Shaping a nanobody against the UPF0102 protein EZJ44_01970

A binder at this site must cover nonpolar side chains while accommodating the charged and polar groups among them, which are costly to bury without a partner. The target is the UPF0102 protein EZJ44_01970 from Actinomycetaceae, and the site consists mostly of strands and loops. All structures and outcomes here come from computation, not measurement.

Target sequence: MSNESYFVETPLVDELLRCSRQDLGRWGEACARRYLENHDFVVYESNWRTRGGELDVIGYDPKREAIVAVEVKTRRRIGAGRPEEAITPAKLQRLRALLVQWVLNSGLHPNKLAIDSVGVHVQTHGYTLQHIKDIV

Starting nanobody: ELQLVESGGGLVQAGGSLTVSCAASGDTFGINVMGWSRQAPGKERELVAEISSDEYPYYADTVKGRFTISRDNAKNTLYLQMNSLKPEDTAMYYCAADTWDPFSGDPTHWGQGTQVTVSG

Predicted starting complex, target first:
């Protein structure tokens, strides 16, 4: 369950290949949320922002009994990666701290916390979605 | 680490056919999309074809109908069958693999390339 990949057809490919980077990211986050909800996650919140940073998706995975922050990245061409898309050790530490802050404010008492990554790669007739659990 | 090694390039007459292949070895977990790009002398590298892990292909317009990409996921090997070759197809052909590595800003791995030369 640590690394799963799915292909999903969509008629939107031409639009996705041409849209702004911001719109692509918004679409990719929506894809990730739908995927998570269809795979037994309970999504609590999206785009949670504080002065210290933001979390893309926060949800509950009943199989792990964990509250999970999910970092979402969306790409549309092979070889087009960008430095700001990396989850550096410093960013990972910030994501963990932000998730702890969210949990403390929530009143929930999870058995564990986790950080996951979801990648969305736009292709010719749809997209590939890859979910990597526990990115540590 | 992930290594990509191309083979099968060579000299072929216009109208001929050639297959190039790319073997992936090492850290092959997380390979999602594989593809071929090419670079002719004095030109920028251009995408030729890519193929998802569920084996769905994409082709640049310049090669549609003439080239076929495929992959063998069990062997981590990528293929490009090139038919009806033209002198304009002359280029160094590079294998690429896009891994899902959240810790990297550029998750694409490249091979060293294999030369395809089309005469006539």
């Amino acid at each position: 369950m640590s690394n799963e990949s799915y292909f999903v057809e969509t008629p939107l490919v031409d639009e996705l290949l041409r849209c702004s980077r911001q719109d692509l990211g918004r679409w990719g986050e929506a894809c990730a949320r739908r995927y998570l909800e269809n795979h037994d996650f309970v999504v609590y919140e999206s785009n949670w922002r504080t002065r210290g940073g933001e979390l893309d998706v926060i949800g509950y995975d009943p199989k792990r009994e964990a509250i999970v922050a999910v970092e979402v990245k969306t790409r549309r061409r092979i070889g087009a990666g960008r430095p700001e898309e990396a989850i550096t050790p410093a960013k990972l530490q910030r994501l963990r701290a932000l998730l702890v802050q969210w949990v403390l404010n929530s009143g929930l008492h999870p058995n564990k916390l986790a950080i996951d990554s979801v990648g969305v790669h736009v292709q010719t007739h749809g997209y590939t979605l890859q979910h990597i659990k526990d990115i540590v | 680490e992930l290594q990509l090694v191309e083979s099968g390039g060579g000299l072929v007459q216009a109208g001929g056919s050639l297959t190039v292949s790319c073997a992936a070895s090492g850290d092959t977990f997380g390979i999602n999309v594989m593809g071929w790009s090419r670079q002719a002398p004095g030109k920028e590298r251009e995408l030729v074809a890519e193929i998802s892990s569920d084996e769905y292909p994409y082709y640049a317009d310049t090669v549609k109908g003439r080239f076929t990409i495929s992959r063998d996921n069990a062997k981590n090997t990528l293929y490009l069958q090139m038919n009806s070759l033209k002198p304009e197809d002359t280029a160094m052909y590079y294998c690429a693999a896009d891994t899902w590595d959240p810790f990297s800003g550029d998750p694409t791995h490249w091979g060293q390339g294999t030369q395809v030369t089309v005469s006539g």

Numbering is sequential along each chain. Every substitution is in the nanobody, and each candidate is made from, and compared with, the best design so far.

Problem: Does changing asparagine 32 to aspartate and aspartate 54 to valine make a weaker binder?

Solution: It is predicted to be stronger, in fact, and both substitutions carry forward. In CDR1, Asn32 only grazes the target, whereas Asp32 hydrogen bonds to target His121, Gln123 and Thr128. In CDR2, Val54 lies against target Phe7, as Asp54 did. A carboxylate plausibly suits the polar cluster and a nonpolar side chain the ring, but their contributions cannot be separated.

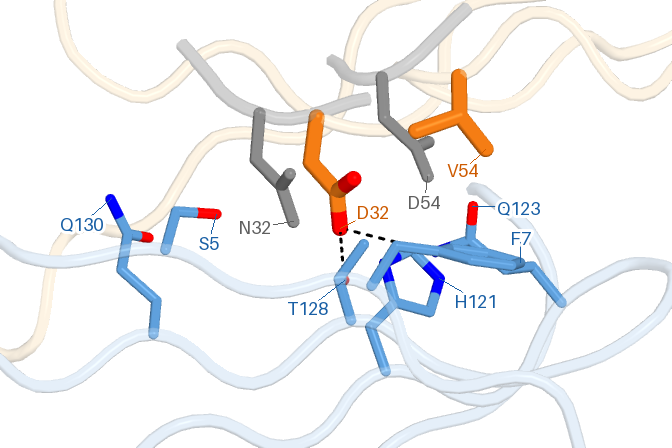
Asparagine 32 to aspartate and aspartate 54 to valine, old side chains gray and new orange, with target Phe7, His121, Gln123 and Thr128 in blue. Throughout, dashed lines are the polar contacts of just the one model drawn; the text goes by what most predictions agree on, which may be fewer bonds.

Problem: Do proline 57 to leucine and proline 102 to phenylalanine weaken or strengthen the grip?

Solution: They greatly weaken the predicted grip and are dropped. Pro57 in CDR2 brushes target Thr124, while Pro102 in CDR3 bonds backbone to backbone with target Ile87 and rests on Ser117 and Ile132. The candidate cannot be placed reliably, so a disturbed loop shape is only a possible explanation.

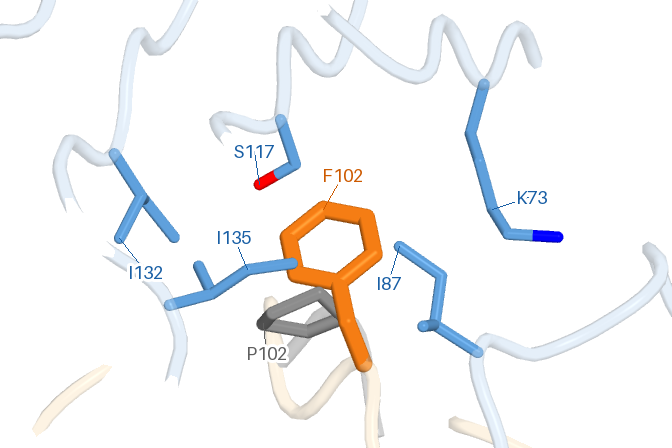
Proline 102 to phenylalanine, with target Ile87, Ser117 and Ile132.

Problem: How does glycine 35 to aspartate with aspartate 98 to tyrosine stack up against the best design so far?

Solution: It falls behind in predicted binding and is set aside. Gly35 in CDR1 lightly touches target Ile78. Asp98 in CDR3 forms a salt bridge with target Arg75 and meets Ile78 and His121. No dependable arrangement emerges for the candidate, but crowding near target Ile78 or losing the charge pair could be responsible.

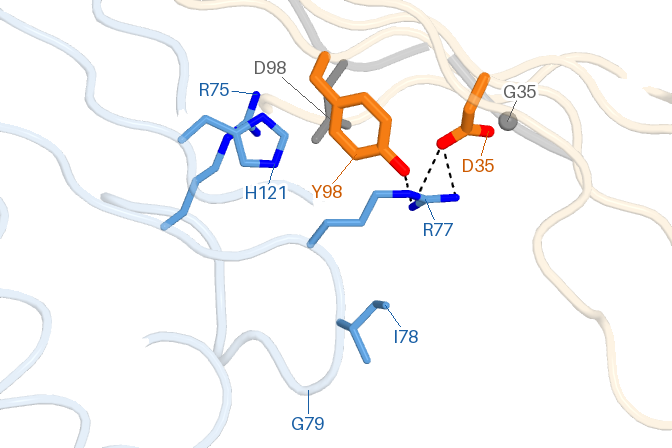
Aspartate 98 to tyrosine and glycine 35 to aspartate, with target Arg75, Ile78 and His121.

Problem: Up, down or flat: where does binding go with aspartate 98 to valine and proline 107 to glutamate?

Solution: Far down, by prediction, so neither stays. Valine cannot reproduce the salt bridge to target Arg75, and glutamate replaces a rigid CDR3 residue lying against target Arg75 and Gly81. Either could matter, and the new contacts are too uncertain to describe.

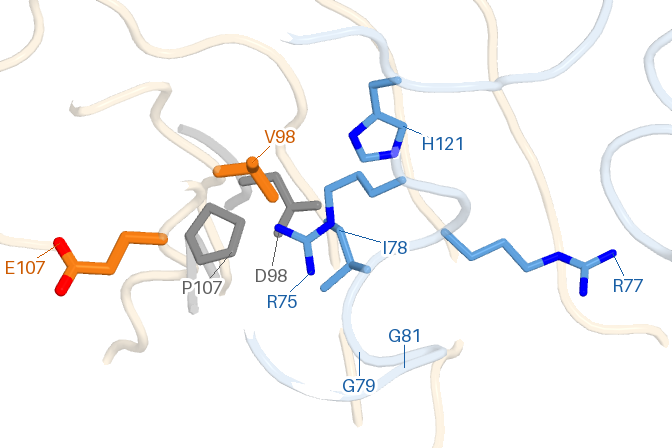
Aspartate 98 to valine and proline 107 to glutamate, with target Arg75, Ile78 and Gly81.

Problem: Is the binder weaker after changing phenylalanine 29 to tyrosine and valine 33 to tyrosine?

Solution: Yes, much weaker as modelled, and the pair is discarded. In CDR1, Phe29 touches target Asn3, and Val33 nestles among target Ile78, His121 and Gln123. Tyrosine may be too large for the valine's space, though there is no trustworthy model of the complex to confirm it.

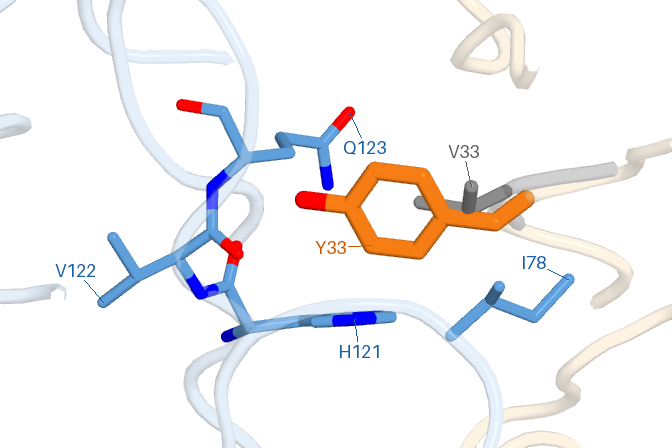
Valine 33 to tyrosine, overlaid on the earlier design's pose, with target Ile78, His121 and Gln123.

Problem: Is the grip loosened or tightened by tyrosine 56 to proline and tryptophan 100 to leucine?

Solution: The computed grip loosens sharply, and neither is kept. Tyr56 in CDR2 lies against target Phe7, Thr124 and His125 and hydrogen bonds to Glu9. Trp100 in CDR3 covers target Gly119, Val120, His121 and Gln130, hydrogen bonding to the last. The candidate's placement is unresolved, but removing these broad rings probably costs packing surface.

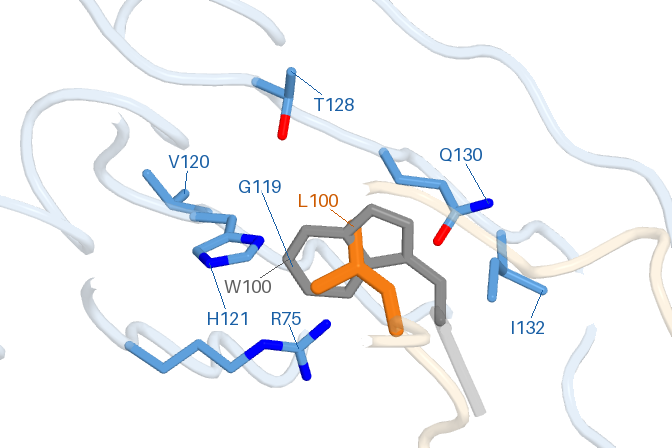
Tryptophan 100 to leucine, with target Gly119, Val120, His121 and Gln130.

Problem: How does proline 102 to glutamate with serine 104 to threonine compare with the best design so far?

Solution: It is far behind in predicted binding and goes no further. Ser104 in CDR3 only skims target Ala86, whereas Pro102 makes the backbone bond to target Ile87. Losing proline's rigidity is again a suspect, although it is not tested alone and the new complex cannot be modelled with confidence.

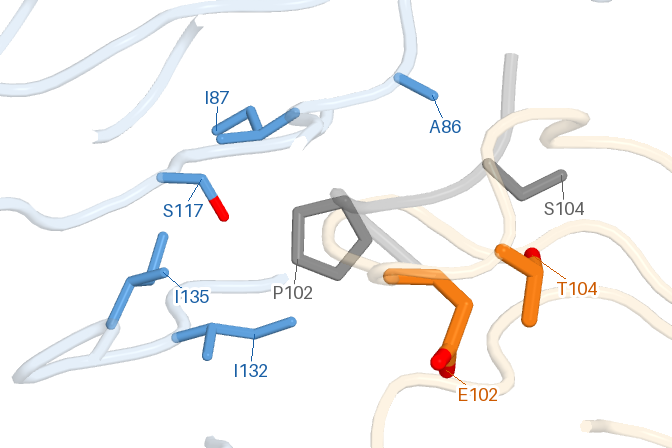
Proline 102 to glutamate and serine 104 to threonine, with target Ala86, Ile87 and Ser117.

Problem: Does binding go up, go down or stay flat with tryptophan 100 to phenylalanine and aspartate 106 to phenylalanine?

Solution: Predicted binding goes up, and both carry forward. Phe100 gives up tryptophan's hydrogen bond but covers target Ser117, Val118, Gly119, Gln130 and Ile132. Further along CDR3, Asp106 hardly reaches the target, while Phe106 presses against target Lys73, Arg75 and Gly119. Binder Asp98 loses its salt bridge to target Arg75, and binder Pro107 its packing there. Added nonpolar contact may outweigh those losses.

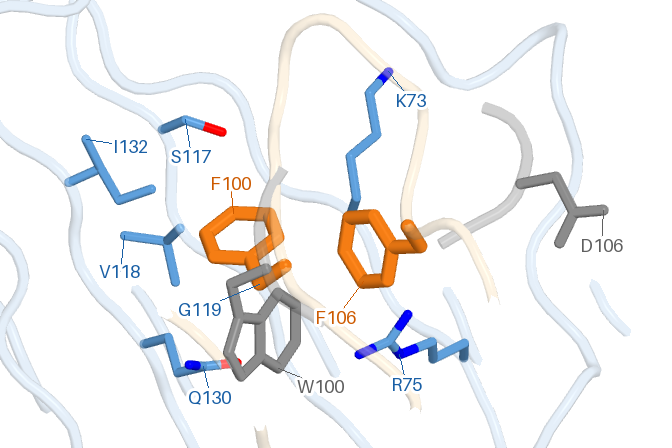
Tryptophan 100 to phenylalanine and aspartate 106 to phenylalanine, with target Lys73, Arg75, Gly119 and Gln130.

Problem: Would tyrosine 56 to phenylalanine and phenylalanine 106 to aspartate give a weaker binder?

Solution: Yes, a weaker one is predicted, so both are dropped. Phe56 touches target Thr124 and His125 but leaves Phe7 and lacks the hydroxyl that bonded to Glu9. Asp106 makes no lasting contact where the ring met target Lys73, Arg75 and Gly119. Either loss could explain the decline.

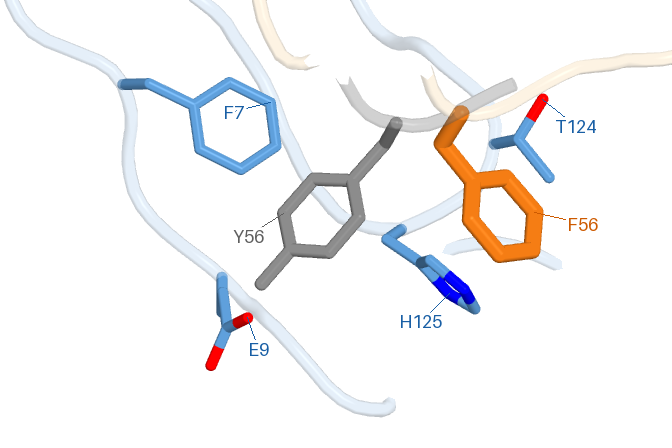
Tyrosine 56 to phenylalanine, with target Phe7, Glu9, Thr124 and His125.

Problem: Do glutamate 55 to glycine and serine 104 to lysine weaken or strengthen the hold?

Solution: They greatly strengthen the predicted hold, and both carry forward. Their own contacts do not explain it: position 55 in CDR2 has no steady partner before or after, and Lys104 merely brushes target Arg75, Glu85 and Ala86, much as serine brushed Ala86. Elsewhere, the binder's framework gains contact, Arg45 with target Ala80 and Leu47 with target Arg77 and Ile78, while binder Asp98 and Pro102 lose some.

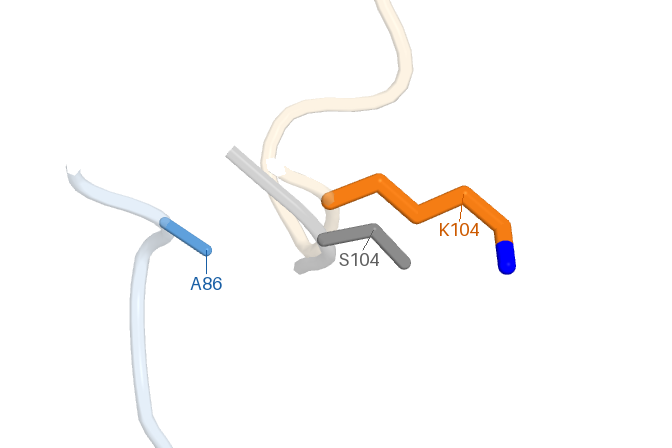
Serine 104 to lysine, with target Ala86.

Problem: Where does aspartate 32 to glutamine with proline 57 to aspartate stand against the best design so far?

Solution: Far behind in computed binding, and it is not kept. Gln32 hydrogen bonds to target Ser5 instead of His121, Gln123 and Thr128. Asp57 retains proline's backbone bond to target Thr124. The lost polar network seems the likelier cause, though position 57 may contribute.

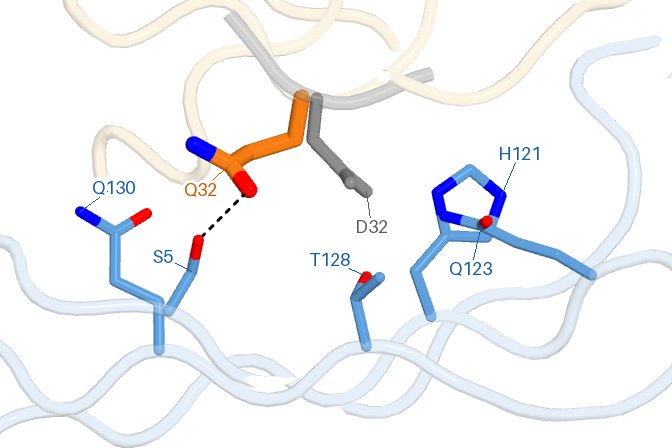
Aspartate 32 to glutamine, with target Ser5, His121, Gln123 and Thr128.

Problem: Up, down or flat: what do tyrosine 56 to serine and threonine 99 to leucine do to binding?

Solution: Steeply down in the prediction, so neither stays. Ser56 loses tyrosine's bond to target Glu9 and only grazes Phe7, Gln123 and Thr124. Position 99 in CDR3 trades faint contact with target Gln130 for faint contact with Arg75. The binder shifts, its Asp32 leaving target Thr128 and pairing with Arg75, perhaps because the tyrosine ring helped set its orientation.

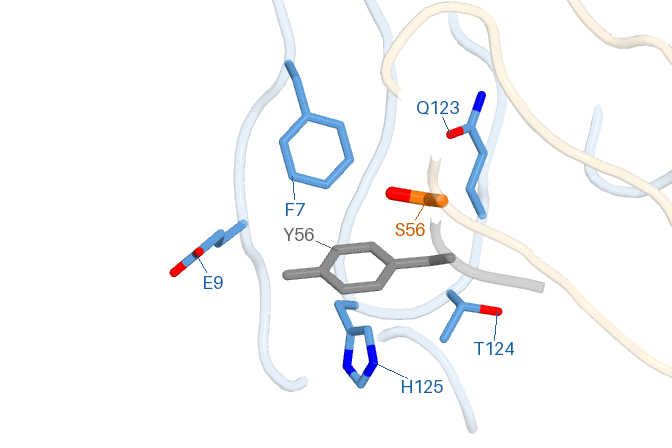
Tyrosine 56 to serine, with target Phe7, Glu9, Thr124 and His125.

Problem: Do glycine 35 to isoleucine and phenylalanine 106 to arginine make the binder weaker?

Solution: Yes, it is expected to be much weaker, and both are discarded. Gly35 sits at the edge of target Ile78, and Phe106 now lies against target Arg75, Arg76, Arg77, Ile78 and His121. Isoleucine may crowd the site and arginine may be repelled, but the candidate yields no reliable structure to check.

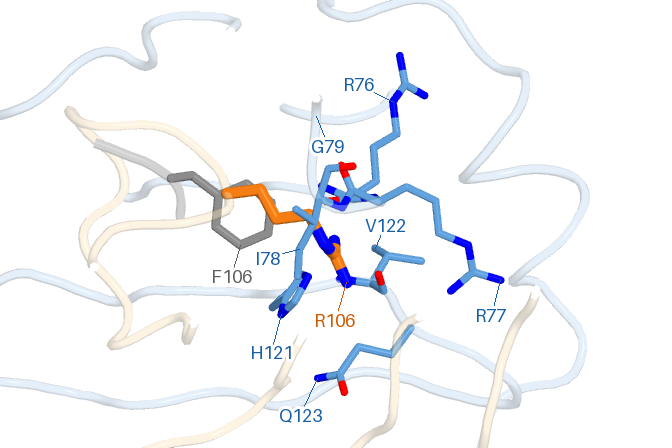
Phenylalanine 106 to arginine, overlaid on the earlier design's pose, with target Arg76, Arg77, Ile78 and His121.

Problem: Do phenylalanine 100 to methionine and proline 102 to isoleucine loosen or tighten the grip?

Solution: They greatly loosen the modelled grip and are dropped. Met100 still reaches target Gly119 and Gln130 but not Val120, His121 or Thr128. Ile102 keeps the backbone bond to target Ile87, while binder Arg45 and Leu47 lose their packing. Flexible methionine may cover the strands less well than a ring, and losing proline may also matter.

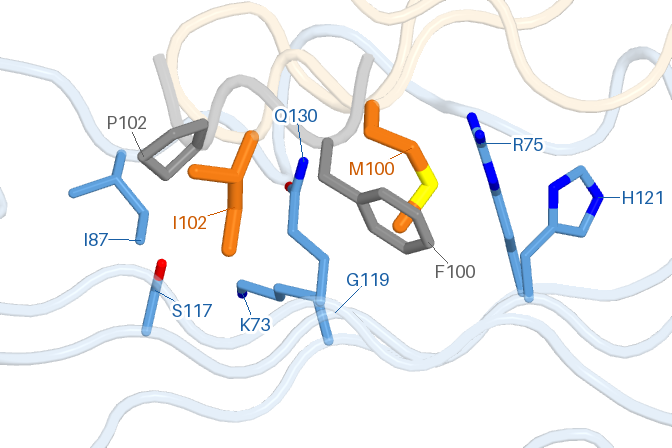
Phenylalanine 100 to methionine and proline 102 to isoleucine, with target Ile87, Gly119, His121 and Gln130.

Problem: How does valine 54 to methionine with phenylalanine 103 to methionine stack up against the best design so far?

Solution: Roughly level in predicted binding, and it is not adopted. Met54 meets target Phe7 as valine does. In CDR3, Met103 keeps phenylalanine's contact with target Ile87 but not with Leu92 or Ile135. Binder Tyr56 also loses its bond to target Glu9, suggesting that this bond is not essential.

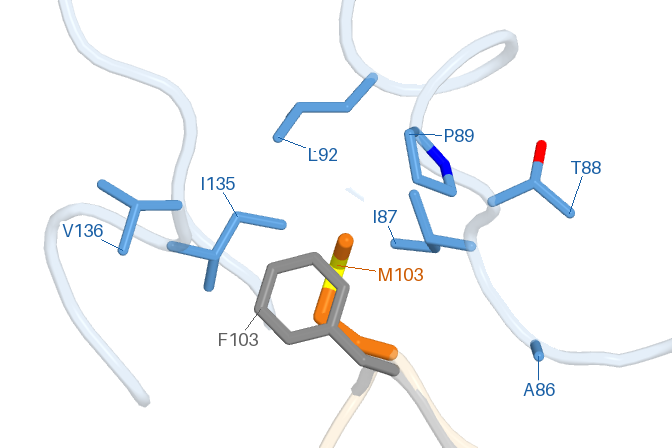
Phenylalanine 103 to methionine, with target Ile87, Leu92 and Ile135.

The best design overall carries the new residues Asp32, Val54, Gly55, Phe100, Lys104 and Phe106. It is predicted to bind far better than the start, with a confidently modelled interface.

Final nanobody: ELQLVESGGGLVQAGGSLTVSCAASGDTFGIDVMGWSRQAPGKERELVAEISSVGYPYYADTVKGRFTISRDNAKNTLYLQMNSLKPEDTAMYYCAADTFDPFKGFPTHWGQGTQVTVSG

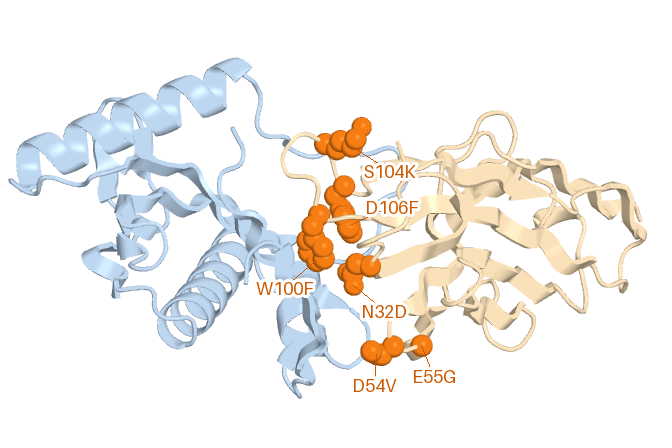
The final complex, with the target pale blue, the binder pale orange and side chains that differ from the start as orange spheres.

Because substitutions come in pairs, preferences at single positions remain inferences. The predictions favor a short carboxylate at binder position 32 for target His121, Gln123 and Thr128, beside a compact nonpolar residue at 33. They favor aromatic rings: Tyr56 against target Phe7 and His125, Phe100 across the target strands bearing Gly119 and Gln130, and Phe106 along target Arg75 to Ile78. They also favor keeping Pro102 by target Ile87, and the binder's acidic Glu50 and Asp98, which in the final model pair with target Arg77 and Arg75 respectively. Gly55 and Lys104 are favored together for unclear reasons, and the nonpolar positions 54 and 103 tolerate methionine.

The predictions argue against adding bulk at binder positions 33 or 35, replacing the interface prolines, removing the rings at 56 or 100, and placing either charge at 106.